The target was an HTH domain-containing protein from Bacteroidaceae.

Target sequence: MKLMLPKDCPKIAQSTLEAIIQNPYITIGQLSEVLKLSERTIKNRIVLLKREGLITRIGSRTSGYWEVFNNV

Starting antibody Fv, numbered sequentially along each chain: VH: QVQLVQSGAEVKKPGASVKVSCKASGYTFTYYQIHWVRQAPGQGLEWMGRIVPYSGNTKYAPRLQDRVTMTRDTSTSTVYMELSSLRSEDTAVYYCARLLSAGRNYWGQGTTVTVSS VL: DVVMTQSPLSLPVTLGQPASISCKSSQSLEDLMGVSNLNWFQQRPGQSPRRLIYEASNRDSGVPDRFSGSGSGTDFTLKISRVEAEDVGVYYCMQSFQYPFTFGQGTRLEIK

A model of the two together, with the target as the first chain:
């Protein structure tokens, strides 16, 4: 299944958004492992996605999830 | 520029329903949640719920869950909030807002709903 | 539900003096990003609310730098370095950490 990303998604953060769309419960550590990026880099990509209004975080570190606002 | 323009004031009797509209302009409607917040006269703010305009998915405050319905029409970039079985304590100003996320926050002008016998 | 408690509820302040408003949550608002999901709103008389601060300490666009937010976890503070006449109104904290979102009771700021 091909994921469709919002046209305003920053190119550098597209793979992070794709991973979040496929698994809204994914943690920073899991993103780091799946994408082969440092946790600091993952957090920076998430800041970009939040700034663009594409995602937000709901809930605690361990029991929360990502809400994706624009999912084509 | 982003605007949220709400429908006009309503006067209702107990037991009736009210449907308030919130028309969005100046941004891509499907990109941001719309939240509803109300304020009874002389009282604080109460979050009522939110809708994701792209999907229509909703989340409601548990206190209102049985009486509130939020919908949208993507063709007109408009969100609706309907509150049923009105009581006098539902007398309030009702606001729609782009409430969350990094970046700028926007509110409608408010819609006064008065419930009186 | 997360309970948000503000103090004081009434805050008379002399023009030009600092003001400070406390907000405490019944549980931590810190998410996995290390961000505290605490917002501050101002409501001037007769107006819609306006967000001043998001994520505990970030000012919204167009908010004067005399407003600042601080704190993390469960304890948060909004400060106004020099109160101006236009600052009269009610200030609310709100958590956006989990549903349902909840507001504090409000702090009415008045010029004495």
């Amino acid at each position: 299944m091909k994921l469709m990303l919002p046209k305003d998604c920053p190119k550098i953060a597209q793979s992070t958004l794709e991973a979040i769309i496929q698994n809204p419960y994914i943690t920073i550590g899991q993103l780091s492992e799946v994408l082969k990026l440092s946790e600091r880099t993952i957090k920076n990509r998430i800041v970009l996605l939040k700034r663009e209004g594409l995602i937000t975080r709901i809930g605690s570190r361990t029991s929360g999830y990502w809400e994706v606002f624009n999912n084509v | 520029q982003v605007q949220l323009v709400q429908s006009g004031a309503e006067v209702k009797k107990p037991g009736a329903s009210v449907k308030v509209s919130c028309k969005a302009s100046g941004y891509t409607f499907t990109y941001y949640q719309i939240h509803w917040v109300r304020q009874a006269p002389g009282q604080g703010l109460e979050w009522m719920g939110r809708i994701v305009p792209y999907s229509g998915n909703t989340k409601y405050a548990p206190r209102l869950q049985d009486r509130v319905t939020m919908t949208r029409d993507t063709s007109t970039s408009t969100v609706y909030m309907e509150l049923s079985s009105l009581r006098s304590e539902d007398t309030a100003v009702y606001y729609c807002a782009r409430l969350l996320s990094a970046g700028r926050n926007y509110w409608g002008q408010g819609t006064t709903v008065t419930v009186s016998s | 539900d997360v309970v948000m408690t503000q103090s004081p509820l009434s805050l008379p302040v002399t023009l030009g003096q600092p003001a400070s408003i406390s907000c405490k949550s019944s549980q931590s608002l810190e998410d996995l990003m290390g961000v505290s999901n605490l917002n501050w709103f101002q409501q001037r008389p007769g107006q819609s609310p306006r967000r001043l601060i998001y994520e505990a300490s970030n000012r919204d666009s167009g908010v004067p730098d005399r407003f600042s937010g601080s704190g993390s976890g469960t304890d948060f503070t909004l400060k106004i370095s020099r109160v101006e006449a236009e600052d009269v109104g009610v200030y609310y904290c709100m958590q956006s950490f989990q549903y349902p979102f909840t507001f504090g009771q409000g702090t009415r700021l008045e010029i004495k």

All structures and binding outcomes here were computed, and none was measured.

The first mutant changed VH tyrosine 54 to threonine and VL glutamate 55 to glutamine. In the parent (the best design so far), Tyr54 of CDR-H2 lay against target Asn71 and Val72, and Glu55 of CDR-L2 formed a salt bridge with target Lys50. The predicted result was a loss of binding relative to the parent. No reliable pose emerged, and losing either the ring or the charge could have been responsible.

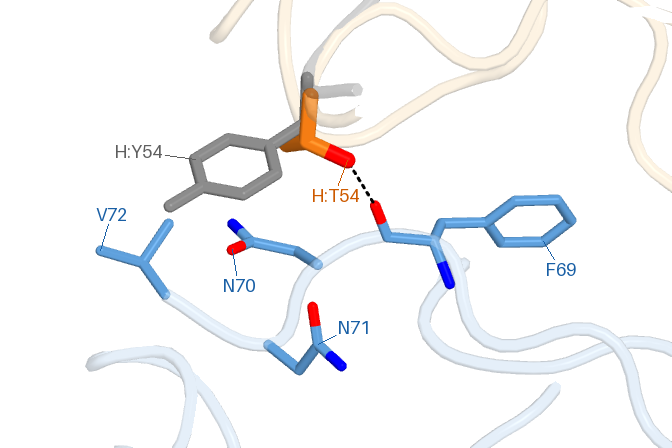
VH tyrosine 54 to threonine, with the old side chain in gray, the new one in orange, and target Phe69, Asn70, Asn71 and Val72 in blue. Each close-up shows one of several predicted models, with close polar atoms joined by dashes; the text follows the consensus of the predictions, so the two can differ.

Next came VL leucine 32 to tyrosine with VL phenylalanine 101 to glutamate. Leu32 in CDR-L1 sat among target Ile28, Arg57, Arg61 and Trp66, its backbone hydrogen bonded to Arg61, while Phe101 in CDR-L3 touched target Ile58. This mutant's modelled binding fell far below the parent's. It could not be placed confidently, but tyrosine may have crowded the leucine's site, and glutamate is a poor partner for isoleucine.

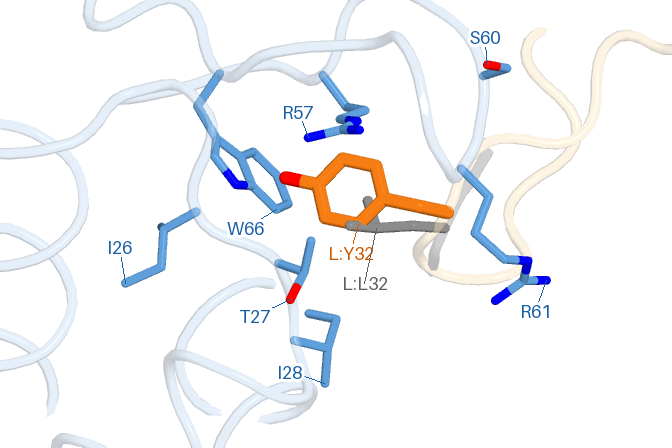
VL leucine 32 to tyrosine, overlaid on the parent's pose near target Ile28, Arg57, Arg61 and Trp66.

VL phenylalanine 101 to proline, on its own, replaced the same ring beside target Ile58. The predicted effect was much weaker binding. The new contacts were uncertain, though proline could have both uncovered the isoleucine and distorted CDR-L3.

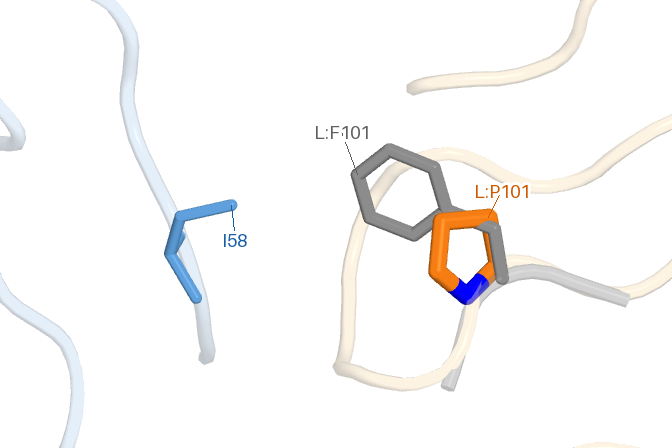
VL phenylalanine 101 to proline, overlaid on the parent's pose beside target Ile58.

Another mutant paired VL aspartate 31 to serine with VL phenylalanine 97 to glycine. Asp31 in CDR-L1 rested against target Arg57. Phe97 in CDR-L3 covered target Gly59 and Ser60 and shared a backbone-to-backbone hydrogen bond with Gly59. With both mutations applied, predicted binding was greatly reduced. There was no dependable structure to inspect. Glycine may have cost packing and loosened the loop, but its effect could not be separated from the serine's.

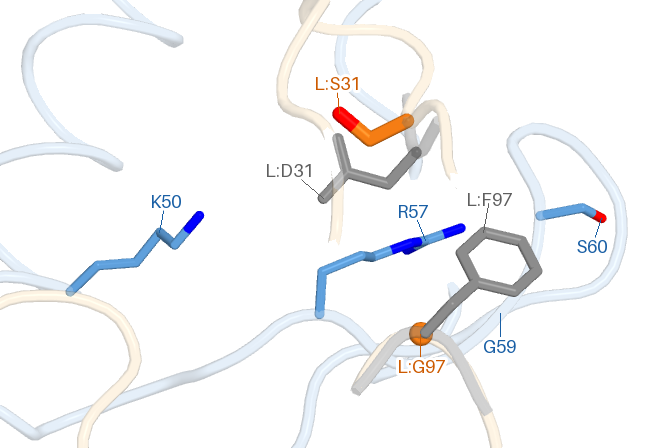
VL phenylalanine 97 to glycine and aspartate 31 to serine, overlaid on the parent's pose with target Lys50, Arg57, Gly59 and Ser60.

VL leucine 32 to arginine was combined with VL serine 96 to methionine. The leucine's neighbors included target Arg57 and Arg61, whereas Ser96 in CDR-L3 only grazed target Arg57 and Ile58. Computed binding worsened sharply. The pose was unresolved, but another positive charge among those arginines could have been repelled, and methionine may have lacked room.

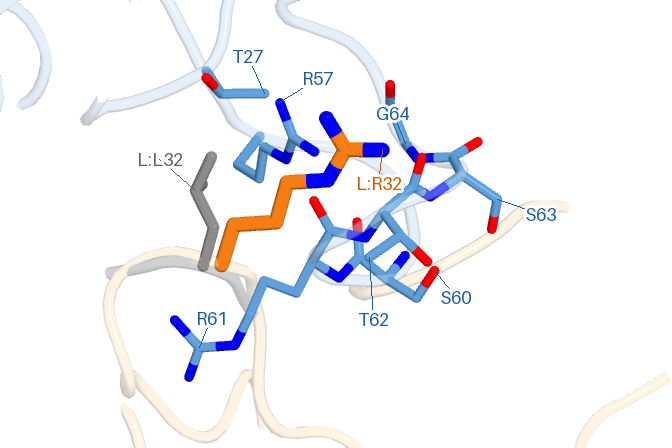
VL leucine 32 to arginine, overlaid on the parent's pose near target Thr27, Arg57, Ser60 and Arg61.

VL phenylalanine 97 to aspartate exchanged the ring over target Gly59 and Ser60 for a short acid. Affinity was expected to decrease steeply. Although no trustworthy pose came out, this single mutation suggested that the side chain mattered even at a position that hydrogen bonded through its backbone.

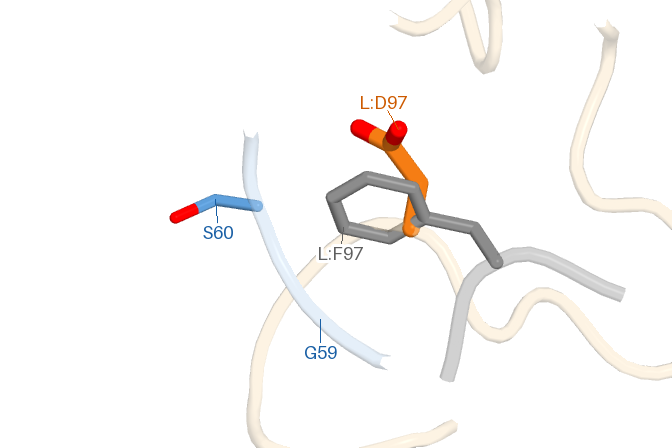
VL phenylalanine 97 to aspartate beside target Gly59 and Ser60.

VH tyrosine 54 to lysine came with VL methionine 33 to aspartate. The tyrosine had touched target Asn71 and Val72, and Met33 in CDR-L1 had nestled against target Lys43, Ile46 and Trp66. The prediction was a large loss of binding relative to the parent. The mutant's placement was unclear. Both mutations put charges where uncharged side chains had packed, and burying aspartate beside isoleucine and tryptophan would probably be costly.

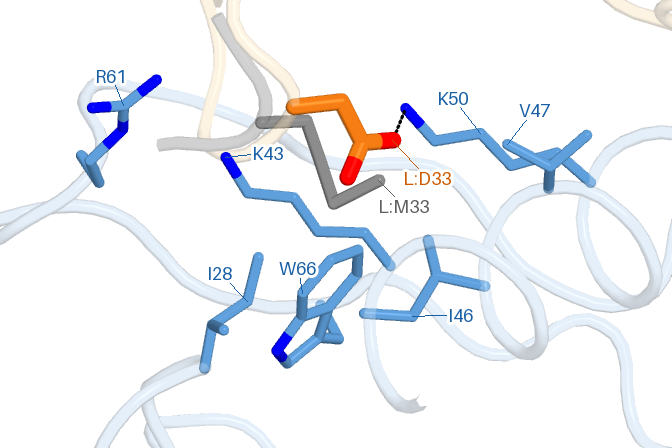
VL methionine 33 to aspartate among target Ile28, Lys43, Ile46 and Trp66.

VH alanine 102 to aspartate altered a CDR-H3 residue that only brushed target Lys50 and Arg51. The mutant's predicted binding paralleled that of the parent, which was retained. Aspartate stayed just as marginal and formed no salt bridge, so merely being near opposite charges was apparently not enough.

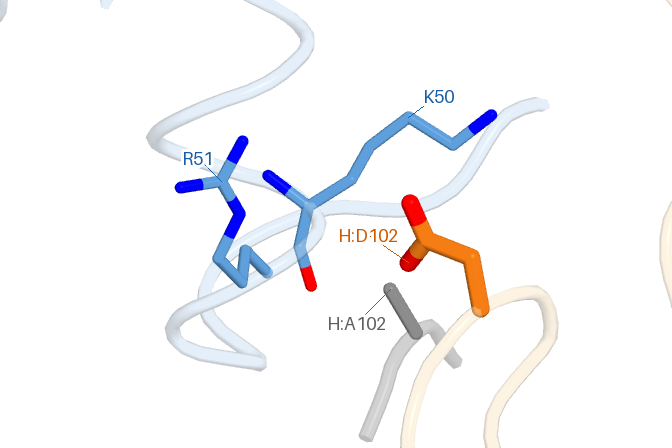
VH alanine 102 to aspartate near target Lys50 and Arg51.

VH alanine 102 to tyrosine was then paired with VL methionine 33 to isoleucine, changing both that peripheral alanine and the methionine against target Lys43, Ile46 and Trp66. The computed effect was far weaker binding. No convincing complex was obtained. Isoleucine is hydrophobic too, but its shorter, branched shape may have fitted poorly, or the tyrosine may have been too bulky.

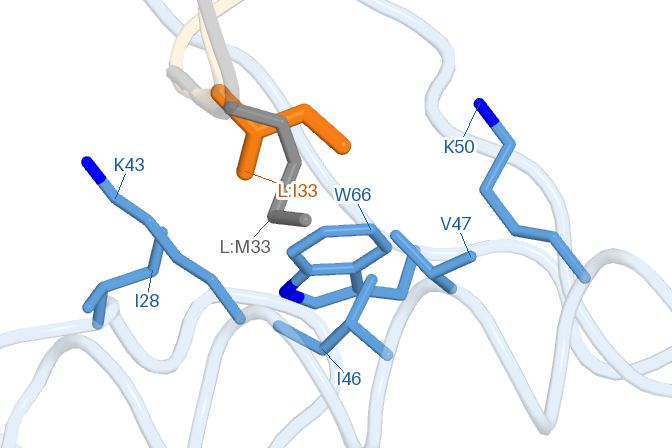
VL methionine 33 to isoleucine among target Ile28, Lys43, Ile46 and Trp66.

In CDR-H1, VH glutamine 33 to threonine replaced a residue that hydrogen bonded to target Glu67 and leaned on target Phe69. With this mutation, binding was predicted to be reduced. The resulting contacts could not be assigned. Threonine probably could not reach Glu67, but that need not have been the cause, since its branch near the backbone might also have sat awkwardly by Phe69.

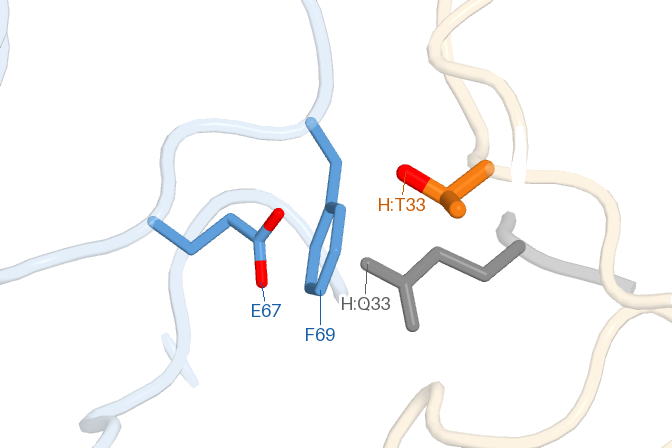
VH glutamine 33 to threonine beside target Glu67 and Phe69.

In the same loop, VH tyrosine 31 to arginine replaced a ring lying against target Asp8 and Asn70. Modelled binding improved greatly, and this mutant became the parent. Arginine formed a salt bridge with target Asp8, packed against Leu54 and hydrogen bonded to the backbone of Glu52 and Gly53. Its long, positively charged side chain probably suited a site offering both an acid and backbone carbonyls. Elsewhere, VL Met33 gained contact with target Ile28.

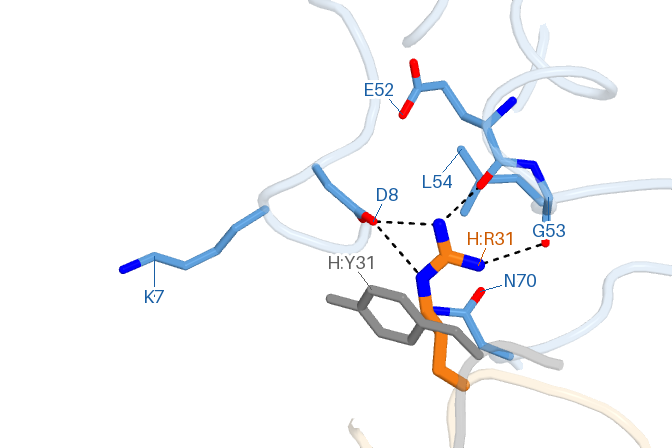
VH tyrosine 31 to arginine with target Asp8, Glu52, Gly53, Leu54 and Asn70.

Next door, VH threonine 30 to leucine changed a residue in only glancing contact with target Phe69 and Asn70. Predicted affinity stayed about level, so the mutation was not kept. Leucine remained on the fringe as well. VH Leu100 and Ala102 picked up contacts with target Gly53 and Lys50, respectively, without evident benefit.

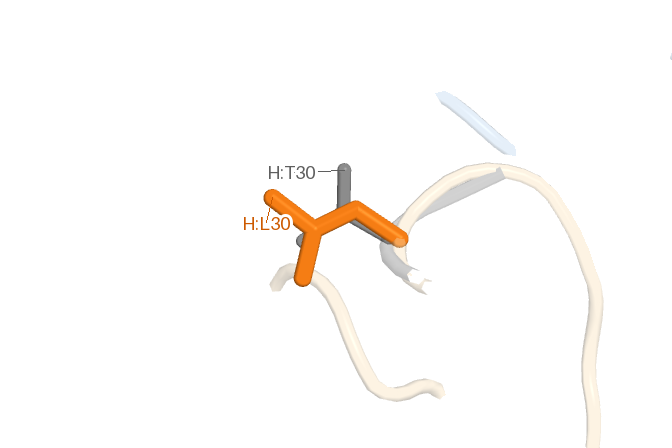
VH threonine 30 to leucine, with no target residue close enough to be drawn.

VL glycine 34 to aspartate added a side chain at a CDR-L1 position that had made no consistent target contact. The computed result was a gain in binding, and this mutant, still carrying VH Arg31, became the parent. Asp34 formed a salt bridge with target Arg61, and the backbone of VL Asp31 gained a hydrogen bond to that arginine. The acid plausibly helped secure the loop against this basic patch.

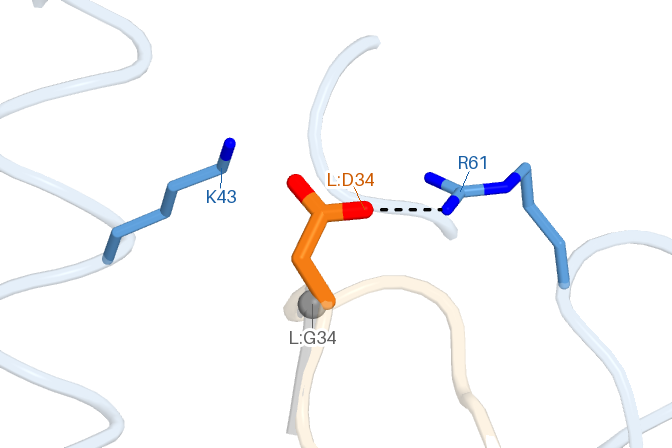
VL glycine 34 to aspartate near target Lys43 and Arg61.

VH tyrosine 32 to leucine was tested with VL methionine 33 to phenylalanine. In this parent, Tyr32 of CDR-H1 only skimmed target Glu52 and Gly53, while Met33 contacted target Ile28, Lys43, Ile46 and Trp66. The mutant underperformed the parent in predicted binding. The new leucine made no persistent contact, and the phenylalanine traded target Lys43 for Leu31 and Arg57. Meanwhile, VL Leu32 lost its packing against target Ile28 and Arg57, and VL Asp31 lost its backbone bond to target Arg61. The ring may have displaced its neighbors, though the VH mutation could also have contributed.

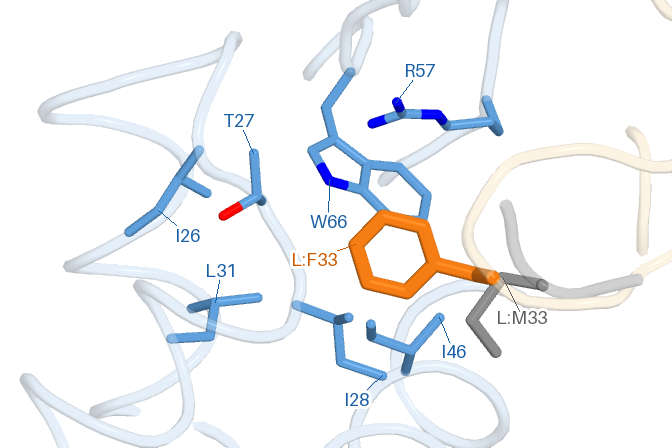
VL methionine 33 to phenylalanine among target Ile28, Leu31, Ile46, Arg57 and Trp66.

VH arginine 31 to leucine replaced the side chain that engaged target Asp8, Leu54 and the backbone of Glu52. The predicted effect was weaker binding, so arginine stayed. Leucine merely rested against Asp8, and the backbone bond from VL Asp31 to target Arg61 disappeared. Together with the earlier tyrosine, this suggested that the site rewarded charge and hydrogen bonding more than packing alone.

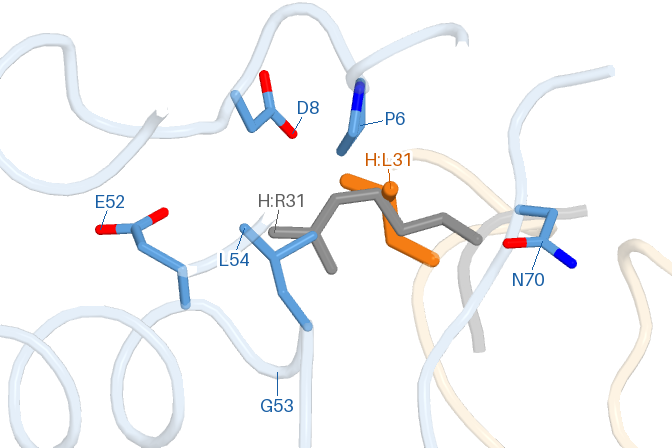
VH arginine 31 to leucine with target Asp8, Glu52, Gly53 and Leu54.

VL aspartate 34 to tyrosine put a ring in place of the acid paired with target Arg61. With it applied, modelled binding was reduced, and aspartate was retained. Tyrosine lay against Arg61 without a salt bridge, and VL Leu32 lost its backbone hydrogen bond to that residue. Since aspartate outranked both glycine and tyrosine, its charge was probably what counted.

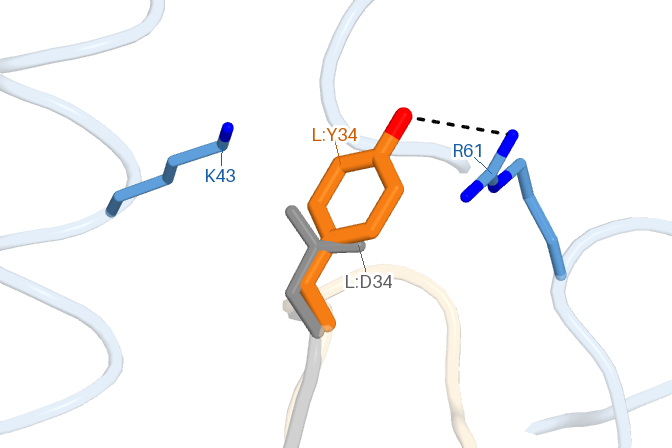
VL aspartate 34 to tyrosine near target Lys43 and Arg61.

VH glutamine 33 to alanine was combined with VL leucine 32 to isoleucine. The glutamine had engaged target Glu67 and Phe69, and the leucine had sat among target Ile28, Arg57, Arg61 and Trp66. Predicted binding improved, and both mutations passed into the parent. Alanine gave up the Glu67 hydrogen bond but still touched Phe69, now joined by VH Val52. Isoleucine kept the leucine's packing partners and added target Thr27, although the backbone bonds from VL positions 31 and 32 to Arg61 were lost. Better packing may have outweighed the missing hydrogen bonds, but neither mutation was tested alone.

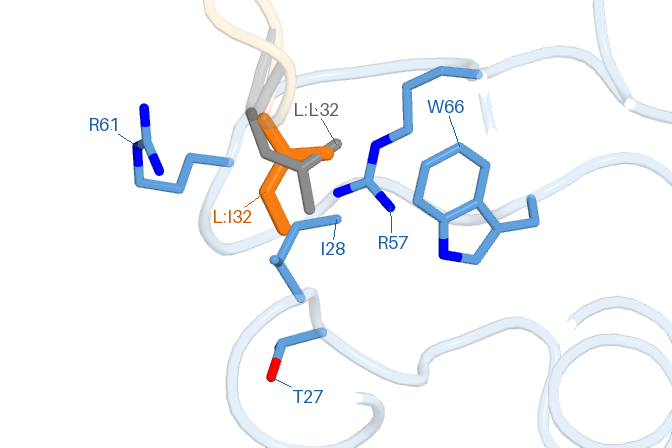
VL leucine 32 to isoleucine among target Thr27, Ile28, Arg57, Arg61 and Trp66.

VL phenylalanine 97 to leucine swapped the ring over target Gly59 and Ser60 for an aliphatic side chain. Affinity was expected to decrease, and phenylalanine stayed. Leucine preserved the packing and backbone bond with Gly59 but no longer covered Ser60, and VL Ile32 lost contact with target Arg61. A broad, flat ring seemed to suit this target loop better than any of the smaller replacements.

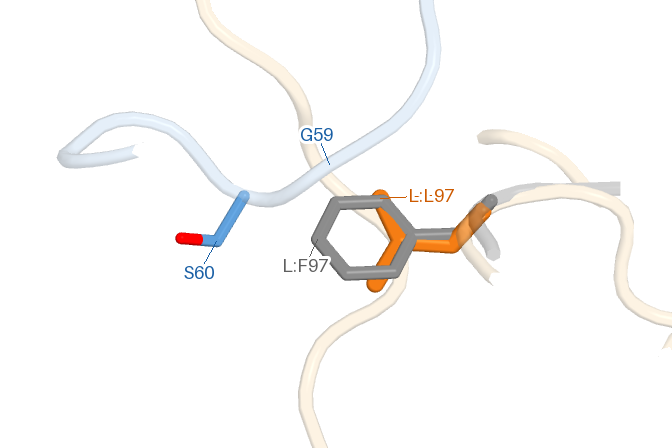
VL phenylalanine 97 to leucine beside target Gly59 and Ser60.

The best design overall carried VH tyrosine 31 to arginine, VH glutamine 33 to alanine, VL leucine 32 to isoleucine and VL glycine 34 to aspartate. Its predicted binding was far better than the starting antibody's, and its interface was modelled with confidence.

Final sequence: VH: QVQLVQSGAEVKKPGASVKVSCKASGYTFTRYAIHWVRQAPGQGLEWMGRIVPYSGNTKYAPRLQDRVTMTRDTSTSTVYMELSSLRSEDTAVYYCARLLSAGRNYWGQGTTVTVSS VL: DVVMTQSPLSLPVTLGQPASISCKSSQSLEDIMDVSNLNWFQQRPGQSPRRLIYEASNRDSGVPDRFSGSGSGTDFTLKISRVEAEDVGVYYCMQSFQYPFTFGQGTRLEIK

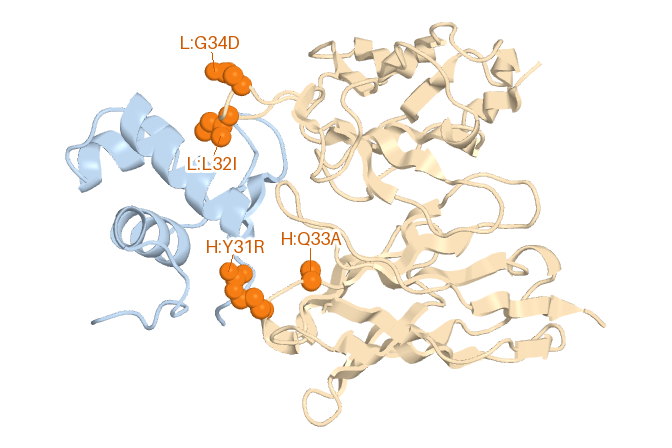
The whole final complex, with the target in pale blue, the antibody in pale orange and the side chains that differ from the start as orange spheres.

Taken together, the predictions favored charges placed where they could reach a partner. The clearest cases were arginine at VH 31, meeting target Asp8 and the backbone of Glu52 and Gly53, and aspartate at VL 34, which paired with target Lys43 as well as Arg61 in the final model. That model also retained salt bridges from VH Arg50 to target Glu67 and from VL Glu55 to target Lys50, plus a hydrogen bond from VL Tyr99 to Glu67, though none of these was tested in isolation.

For packing, the predictions favored medium-sized hydrophobic residues in CDR-L1, with isoleucine at VL 32 and methionine at VL 33 covering the area around target Ile28, Ile46 and Trp66. They preferred phenylalanine at VL 97 over target Gly59 and Ser60, and at VL 101 against target Ile58. On VH, the preferred design had Ala33 and Val52 against target Phe69, and Tyr54 along the target's C-terminal residues.

The computed results argued against removing either CDR-L3 phenylalanine, exchanging VH Arg31 or VL Asp34 for uncharged bulk, or putting threonine at VH 33. Charged or aromatic residues at VL 32 and 33, and isoleucine at VL 33, also fared poorly, although always alongside a second mutation. The single mutations at the fringe positions VH 30 and VH 102 offered no predicted advantage.